# Side-chain replacements in a minibinder for a phage tail terminator-like protein

The target is a phage tail terminator-like protein from Pseudomonas.

Target sequence: MSELKVNAALVSAYLATGIIPQARTAFEGVTFEPKAGQTWARLTNLISYREKVGMASGDSSEVGGILQIDLRYPKGVGTGPMLADADTLMRLFDPPKALIYEGQKVKIRRVQRRAISVEDIWQTVSVDVYYWANIVQP

Starting binder sequence: DKEAQKEFQKELRKFLKRELKEFEKLRKENGGLSRKQIRKFMRKFNKKLQQFLKDFDKKMEKLAAQ

All structures and binding effects here are computed predictions, with no laboratory measurement behind them.

## Variant 1

Q: What do F45->L and Q50->D do in the binder's second helix?

A: The variant ranks far lower, and no reliable pose emerges. Originally, F45 rests on target L4, while Q50 lies against target F27 and V30 and hydrogen-bonds to the backbone of F27 and T31. Aspartate is shorter and cannot donate such bonds, but either replacement could be responsible.

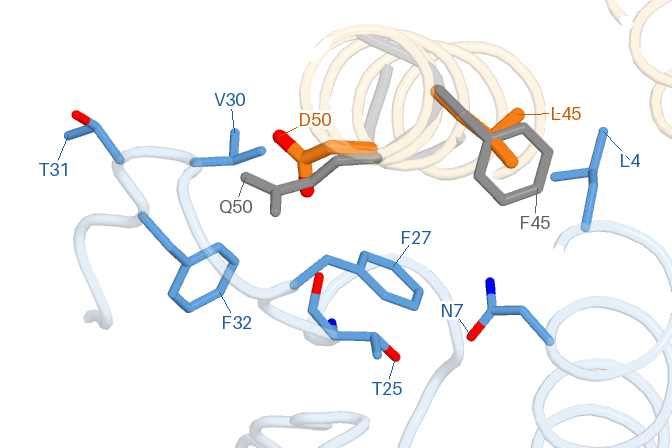
Q50->D and F45->L laid onto the earlier pose near target L4, F27, V30 and T31, with old side chains gray, new ones orange and target residues blue. These views use one predicted model apiece and draw its polar contacts as dashes; only those that persist from model to model count as bonds in the text.

## Variant 2

Q: How does the binder fare with L20->Y, R43->G and L53->T?

A: Predicted binding is far weaker, with no dependable placement on the target. In the baseline, first-helix L20 meets target L4, K5 and Y101, and second-helix L53 meets target L15, Q22 and F27. Tyrosine may crowd its site, threonine offers less nonpolar surface, and glycine may loosen the helix at the peripheral position 43.

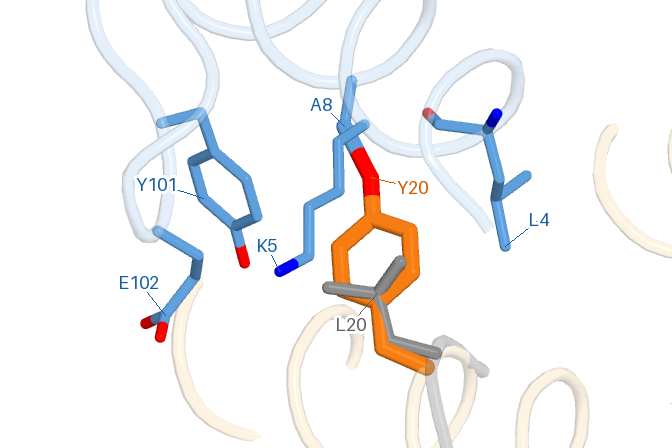
L20->Y near target L4, K5 and Y101.

## Variant 3

Q: What follows from F8->Y, I38->R and F41->N?

A: Predicted affinity falls sharply, and the pose becomes uncertain. Binder F8, in the first helix, normally sits against target L15 and Q22, where an added hydroxyl may fit poorly. I38 and F41 have little target contact, though making them polar could disturb the binder's own packing.

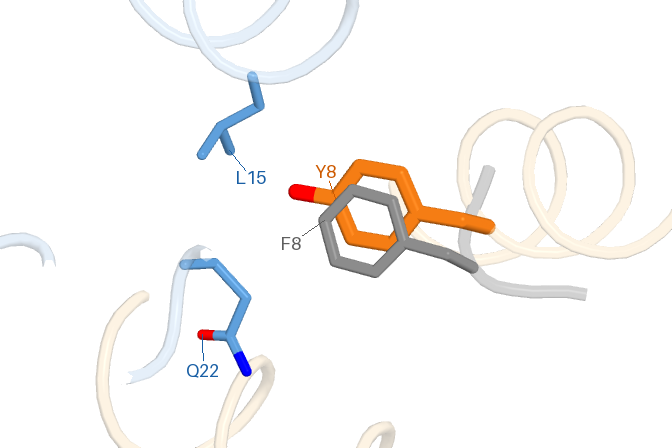
F8->Y beside target L15 and Q22.

## Variant 4

Q: What does Q9->M do in the first helix?

A: Predicted affinity rises sharply, making this the baseline. Glutamine only grazes target A16, whereas methionine settles against it, and a flexible nonpolar chain plausibly suits that small methyl group. Binder Q5 also gains hydrogen bonds to target Q22 and the L15 backbone.

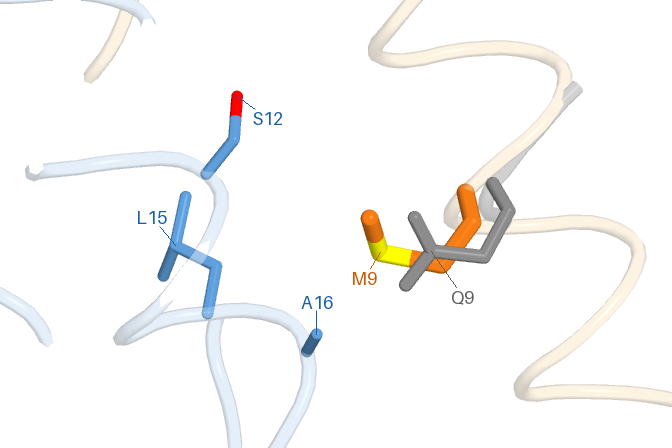
Q9->M near target S12, L15 and A16.

## Variant 5

Q: What happens with E19->M, L20->V and L53->I?

A: The variant ranks higher, and all three replacements carry forward. Position 19 still only brushes target L4. V20 keeps target L4 and K5 but gives up Y101, and I53 keeps target Q22 and F27 but gives up L15, which binder M9 now reaches.

Binder E24 and R27 gain hydrogen bonds to target S2 and the V136 backbone, while binder Q5 and Q50 lose some contacts. The helices may be seated better, but no single replacement can take the credit.

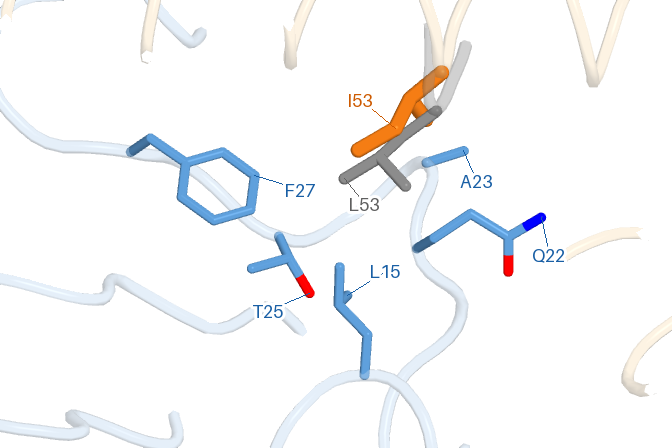
L53->I near target L15, Q22 and F27.

## Variant 6

Q: What is the effect of L49->Y in the second helix?

A: Predicted binding is much weaker. Tyrosine keeps leucine's contact with target F27 and adds L15. However, binder Q50 loses its hydrogen bond to the F27 backbone, I53 moves from F27 to target A23, and Q5 loses its bond to the target A16 backbone. The larger ring seems to displace its neighbours.

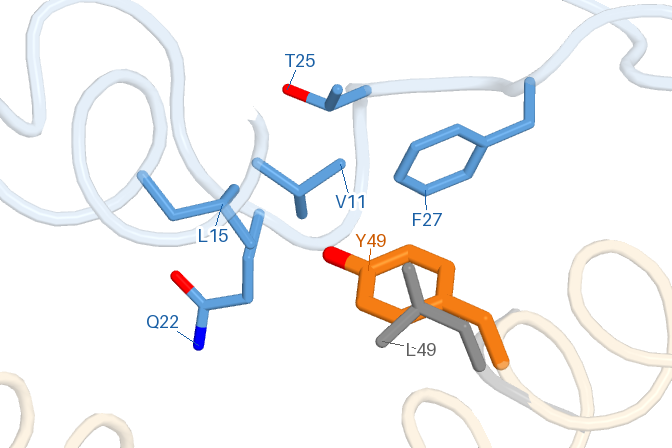
L49->Y near target L15 and F27.

## Variant 7

Q: How does D57->T compare with the baseline?

A: It ranks about the same and is not kept. Late in the second helix, aspartate's hydrogen bond to target Q22 gives way to threonine's contact with target A23, apparently an even trade.

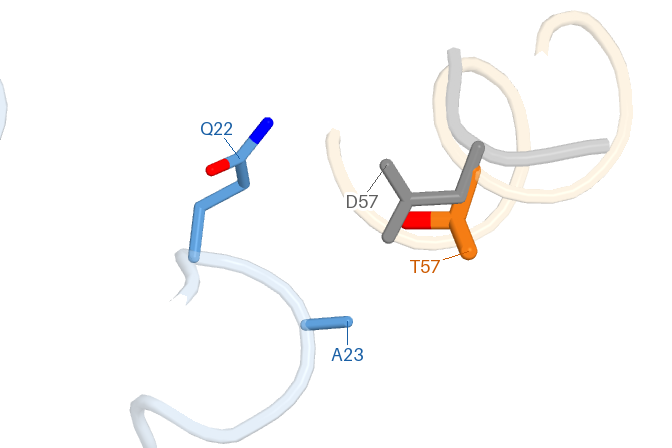
D57->T beside target Q22 and A23.

## Variant 8

Q: What comes of Q5->H, F8->Y and M42->A?

A: The design ranks far lower and has no trustworthy pose. Histidine may not reproduce Q5's hydrogen bonds to the backbone of target L15 and A16, and alanine is too short to match M42's coverage of target E3, L4 and N7. Tyrosine again alters the ring beside target L15, but the effects cannot be separated.

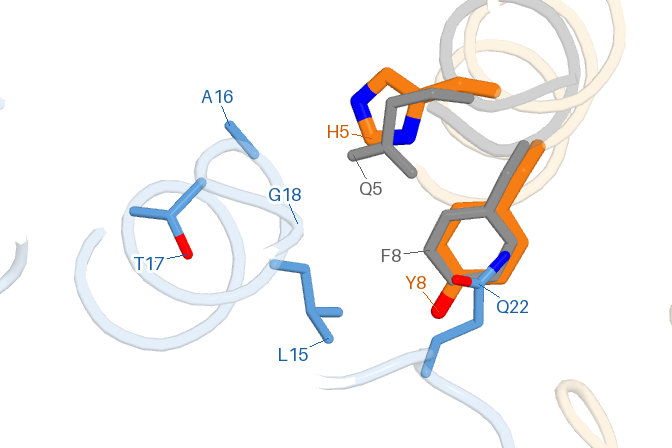
Q5->H and F8->Y near target L15, A16 and Q22.

## Variant 9

Q: What do M19->I and F45->L do together?

A: Predicted affinity falls steeply. Position 19 still skims target L4, position 45 still leans on it, and binder Q50 even regains contact with target F27. The contacts do not explain the drop, though both variants containing F45->L fare badly.

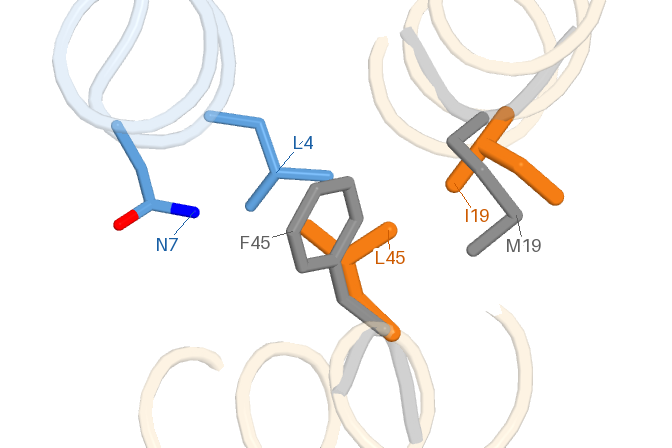
F45->L and M19->I near target L4 and N7.

## Variant 10

Q: What about K47->R in the second helix?

A: Predicted binding is essentially unchanged, so lysine stays. Both side chains are long and positive, and both make only glancing contact with target V30.

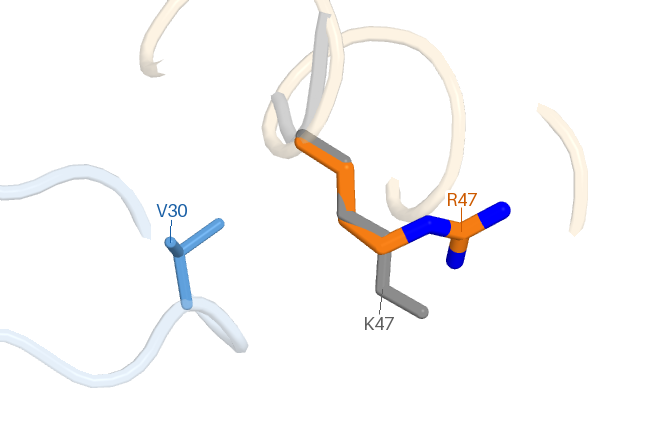
K47->R near target V30.

## Variant 11

Q: What does F8->L do?

A: Predicted binding is far weaker. Leucine keeps target Q22 but no longer reaches L15. Farther off, hydrogen bonds disappear between binder R27 and the target M1 backbone, and between the binder L33 backbone and target R50. As the only replacement, it suggests that nonpolar character is insufficient here without the ring's reach.

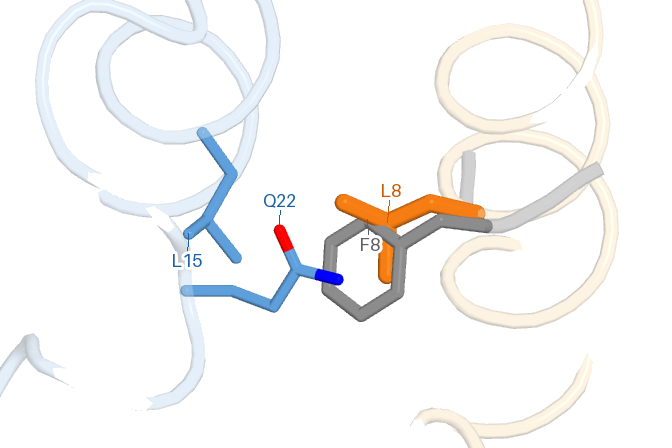
F8->L beside target L15 and Q22.

## Variant 12

Q: How do F8->M and F23->N play out in the first helix?

A: The pair ranks far lower. M8 touches target Q22 but misses L15, and N23 keeps target L4 but loses S2. Binder E24, R27 and L33 lose hydrogen bonds, while Q5 and Q50 gain some. Removing either aromatic ring could account for the decline.

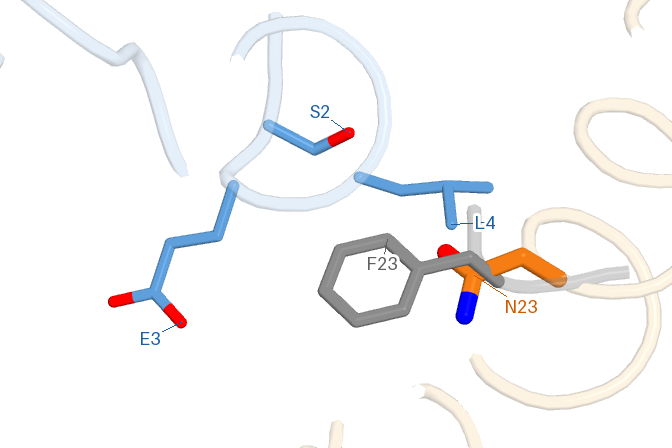
F23->N near target S2, E3 and L4.

## Variant 13

Q: What results from R27->Q with K47->R?

A: Predicted affinity holds about level, and the baseline stands. At the far end of the first helix, Q27 retains target P138 but loses arginine's contact with S2 and its hydrogen bonds to the M1 and V136 backbone. Binder E24 swaps its bond to target S2 for a salt bridge with K5, perhaps compensating. R47 remains marginal beside target V30.

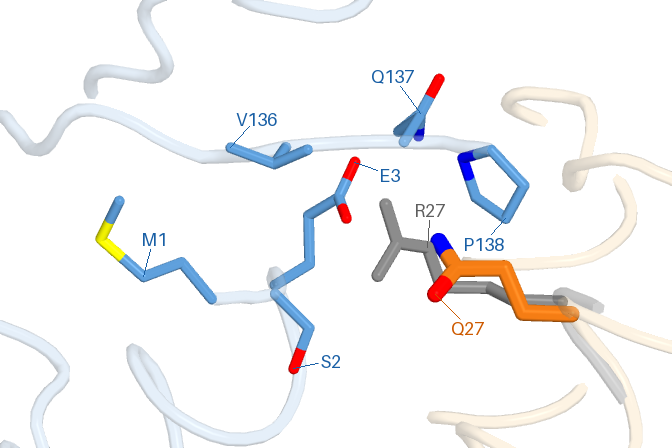
R27->Q near target M1, S2, V136 and P138.

## Variant 14

Q: How does L12->F affect the design?

A: Its rank hardly moves, and leucine is retained. Either first-helix side chain covers target S12 and L15, although the variant loses a hydrogen bond from the binder K17 backbone to target Y101. The site seems to have room for a ring without rewarding it.

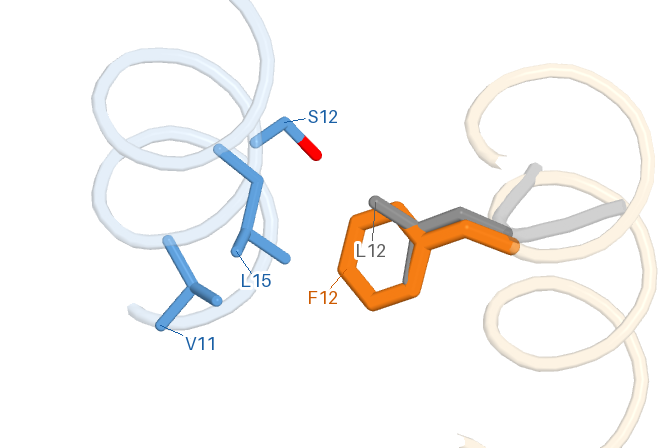
L12->F near target V11, S12 and L15.

## Variant 15

Q: What happens with F8->H, R27->E and I38->F?

A: Predicted affinity falls a long way. H8 keeps target Q22 and loses L15, E27 keeps only target P138, and F38 touches target E3 as isoleucine does. Hydrogen bonds also rearrange elsewhere. The smaller, polar ring at position 8 fits the earlier pattern, but the other replacements may contribute.

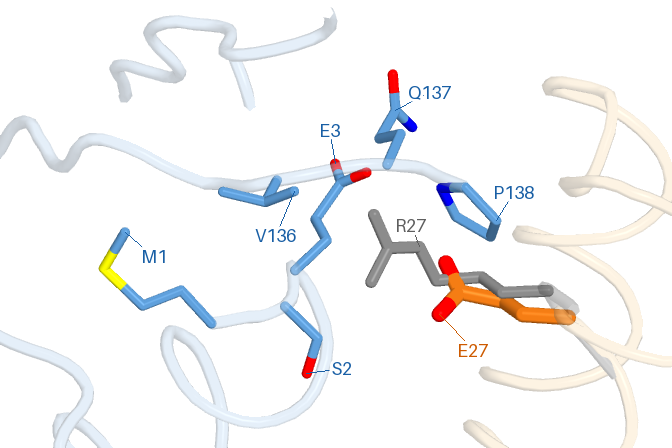
R27->E near target M1, V136 and P138.

## Variant 16

Q: What does F23->M do?

A: Predicted binding is much weaker. Methionine stays on target L4 and trades S2 for M1, while binder E24 and R27 lose their hydrogen bonds to target S2, M1 and V136. Variant 13 tolerates losing those bonds, so the rigid ring's own fit may be what matters.

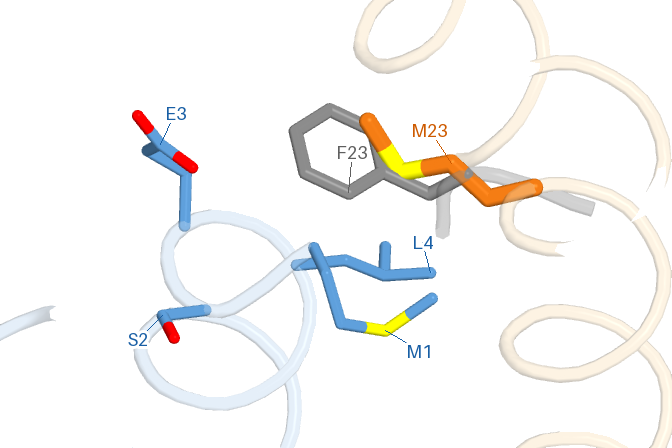
F23->M near target M1, S2 and L4.

## Variant 17

Q: How do F8->Q and L33->M compare with the baseline?

A: They rank far lower. Q8 retains target Q22 but loses L15, and binder D57 exchanges its hydrogen bond to Q22 for contact with target A23. In the binder's loop, M33 preserves the backbone hydrogen bond to target R50, making position 8 the likelier cause.

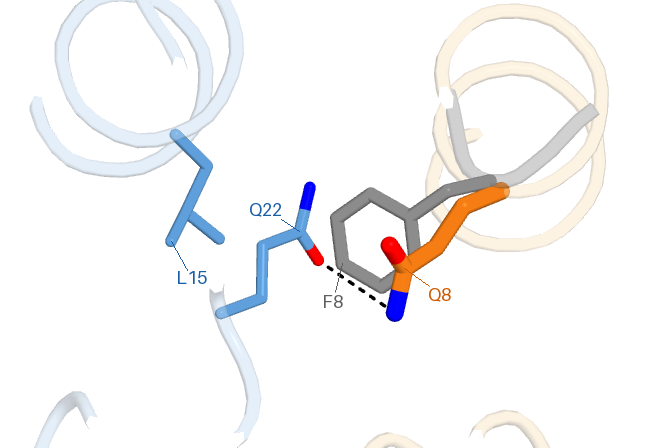
F8->Q beside target L15 and Q22.

## Variant 18

Q: What do I38->V and D57->T do in the second helix?

A: Predicted affinity rises, and both are kept. V38 touches target E3 as isoleucine does, and T57 again trades the bond to target Q22 for contact with A23. Binder R35 now lies against target R50, while the K17 backbone loses its bond to target Y101. Since D57->T alone is neutral, the gain probably comes from the smaller valine or the combination.

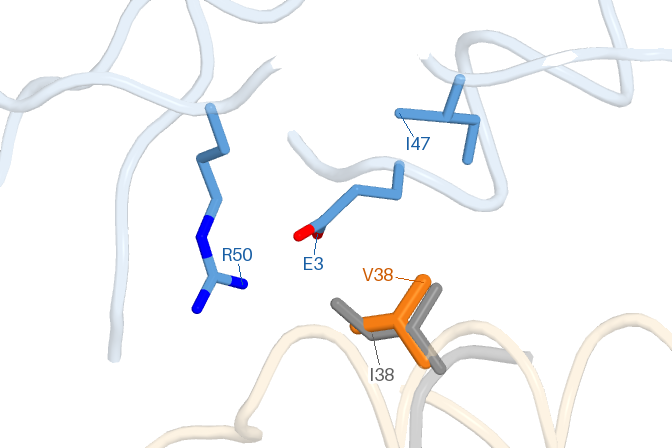
I38->V near target E3, I47 and R50.

## What this target wants from a binder

Variant 18 is the best design overall and ranks far higher than the start, with a confidently predicted interface. It carries Q9->M, E19->M, L20->V, I38->V, L53->I and D57->T.

Final binder sequence: DKEAQKEFMKELRKFLKRMVKEFEKLRKENGGLSRKQVRKFMRKFNKKLQQFIKDFTKKMEKLAAQ

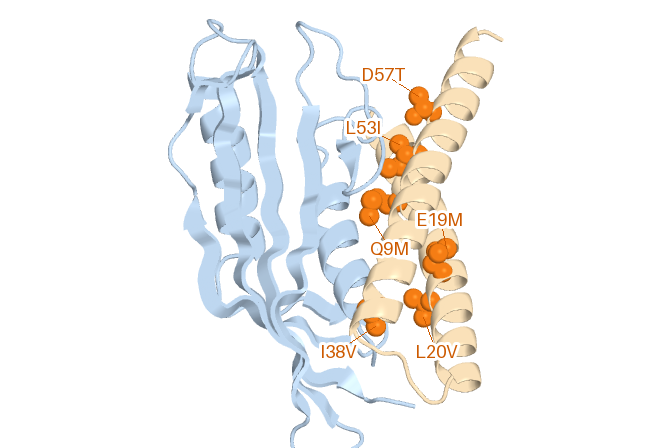
The final complex, with the target pale blue, the binder pale orange and side chains that differ from the start as orange spheres.

Around target L15 and A16, the predictions favor phenylalanine at binder position 8, methionine at 9, and leucine or phenylalanine at 12, with Q5 hydrogen-bonding to the target backbone. Around target L4, they favor F23, supported by nonpolar V20, M42 and F45, although those three are never changed alone. At target F27, the favored arrangement pairs aliphatic L49 and I53 with backbone hydrogen bonds from N46 and Q50.

The edges are more forgiving: binder position 27 accepts arginine or glutamine, 47 lysine or arginine, and 57 aspartate or threonine. Valine at 38 is favored alongside T57.

The predictions argue against replacing F8 or F23, even with other nonpolar residues, and against tyrosine at 49. Leucine at 45 is also suspect, though it appears only alongside other replacements.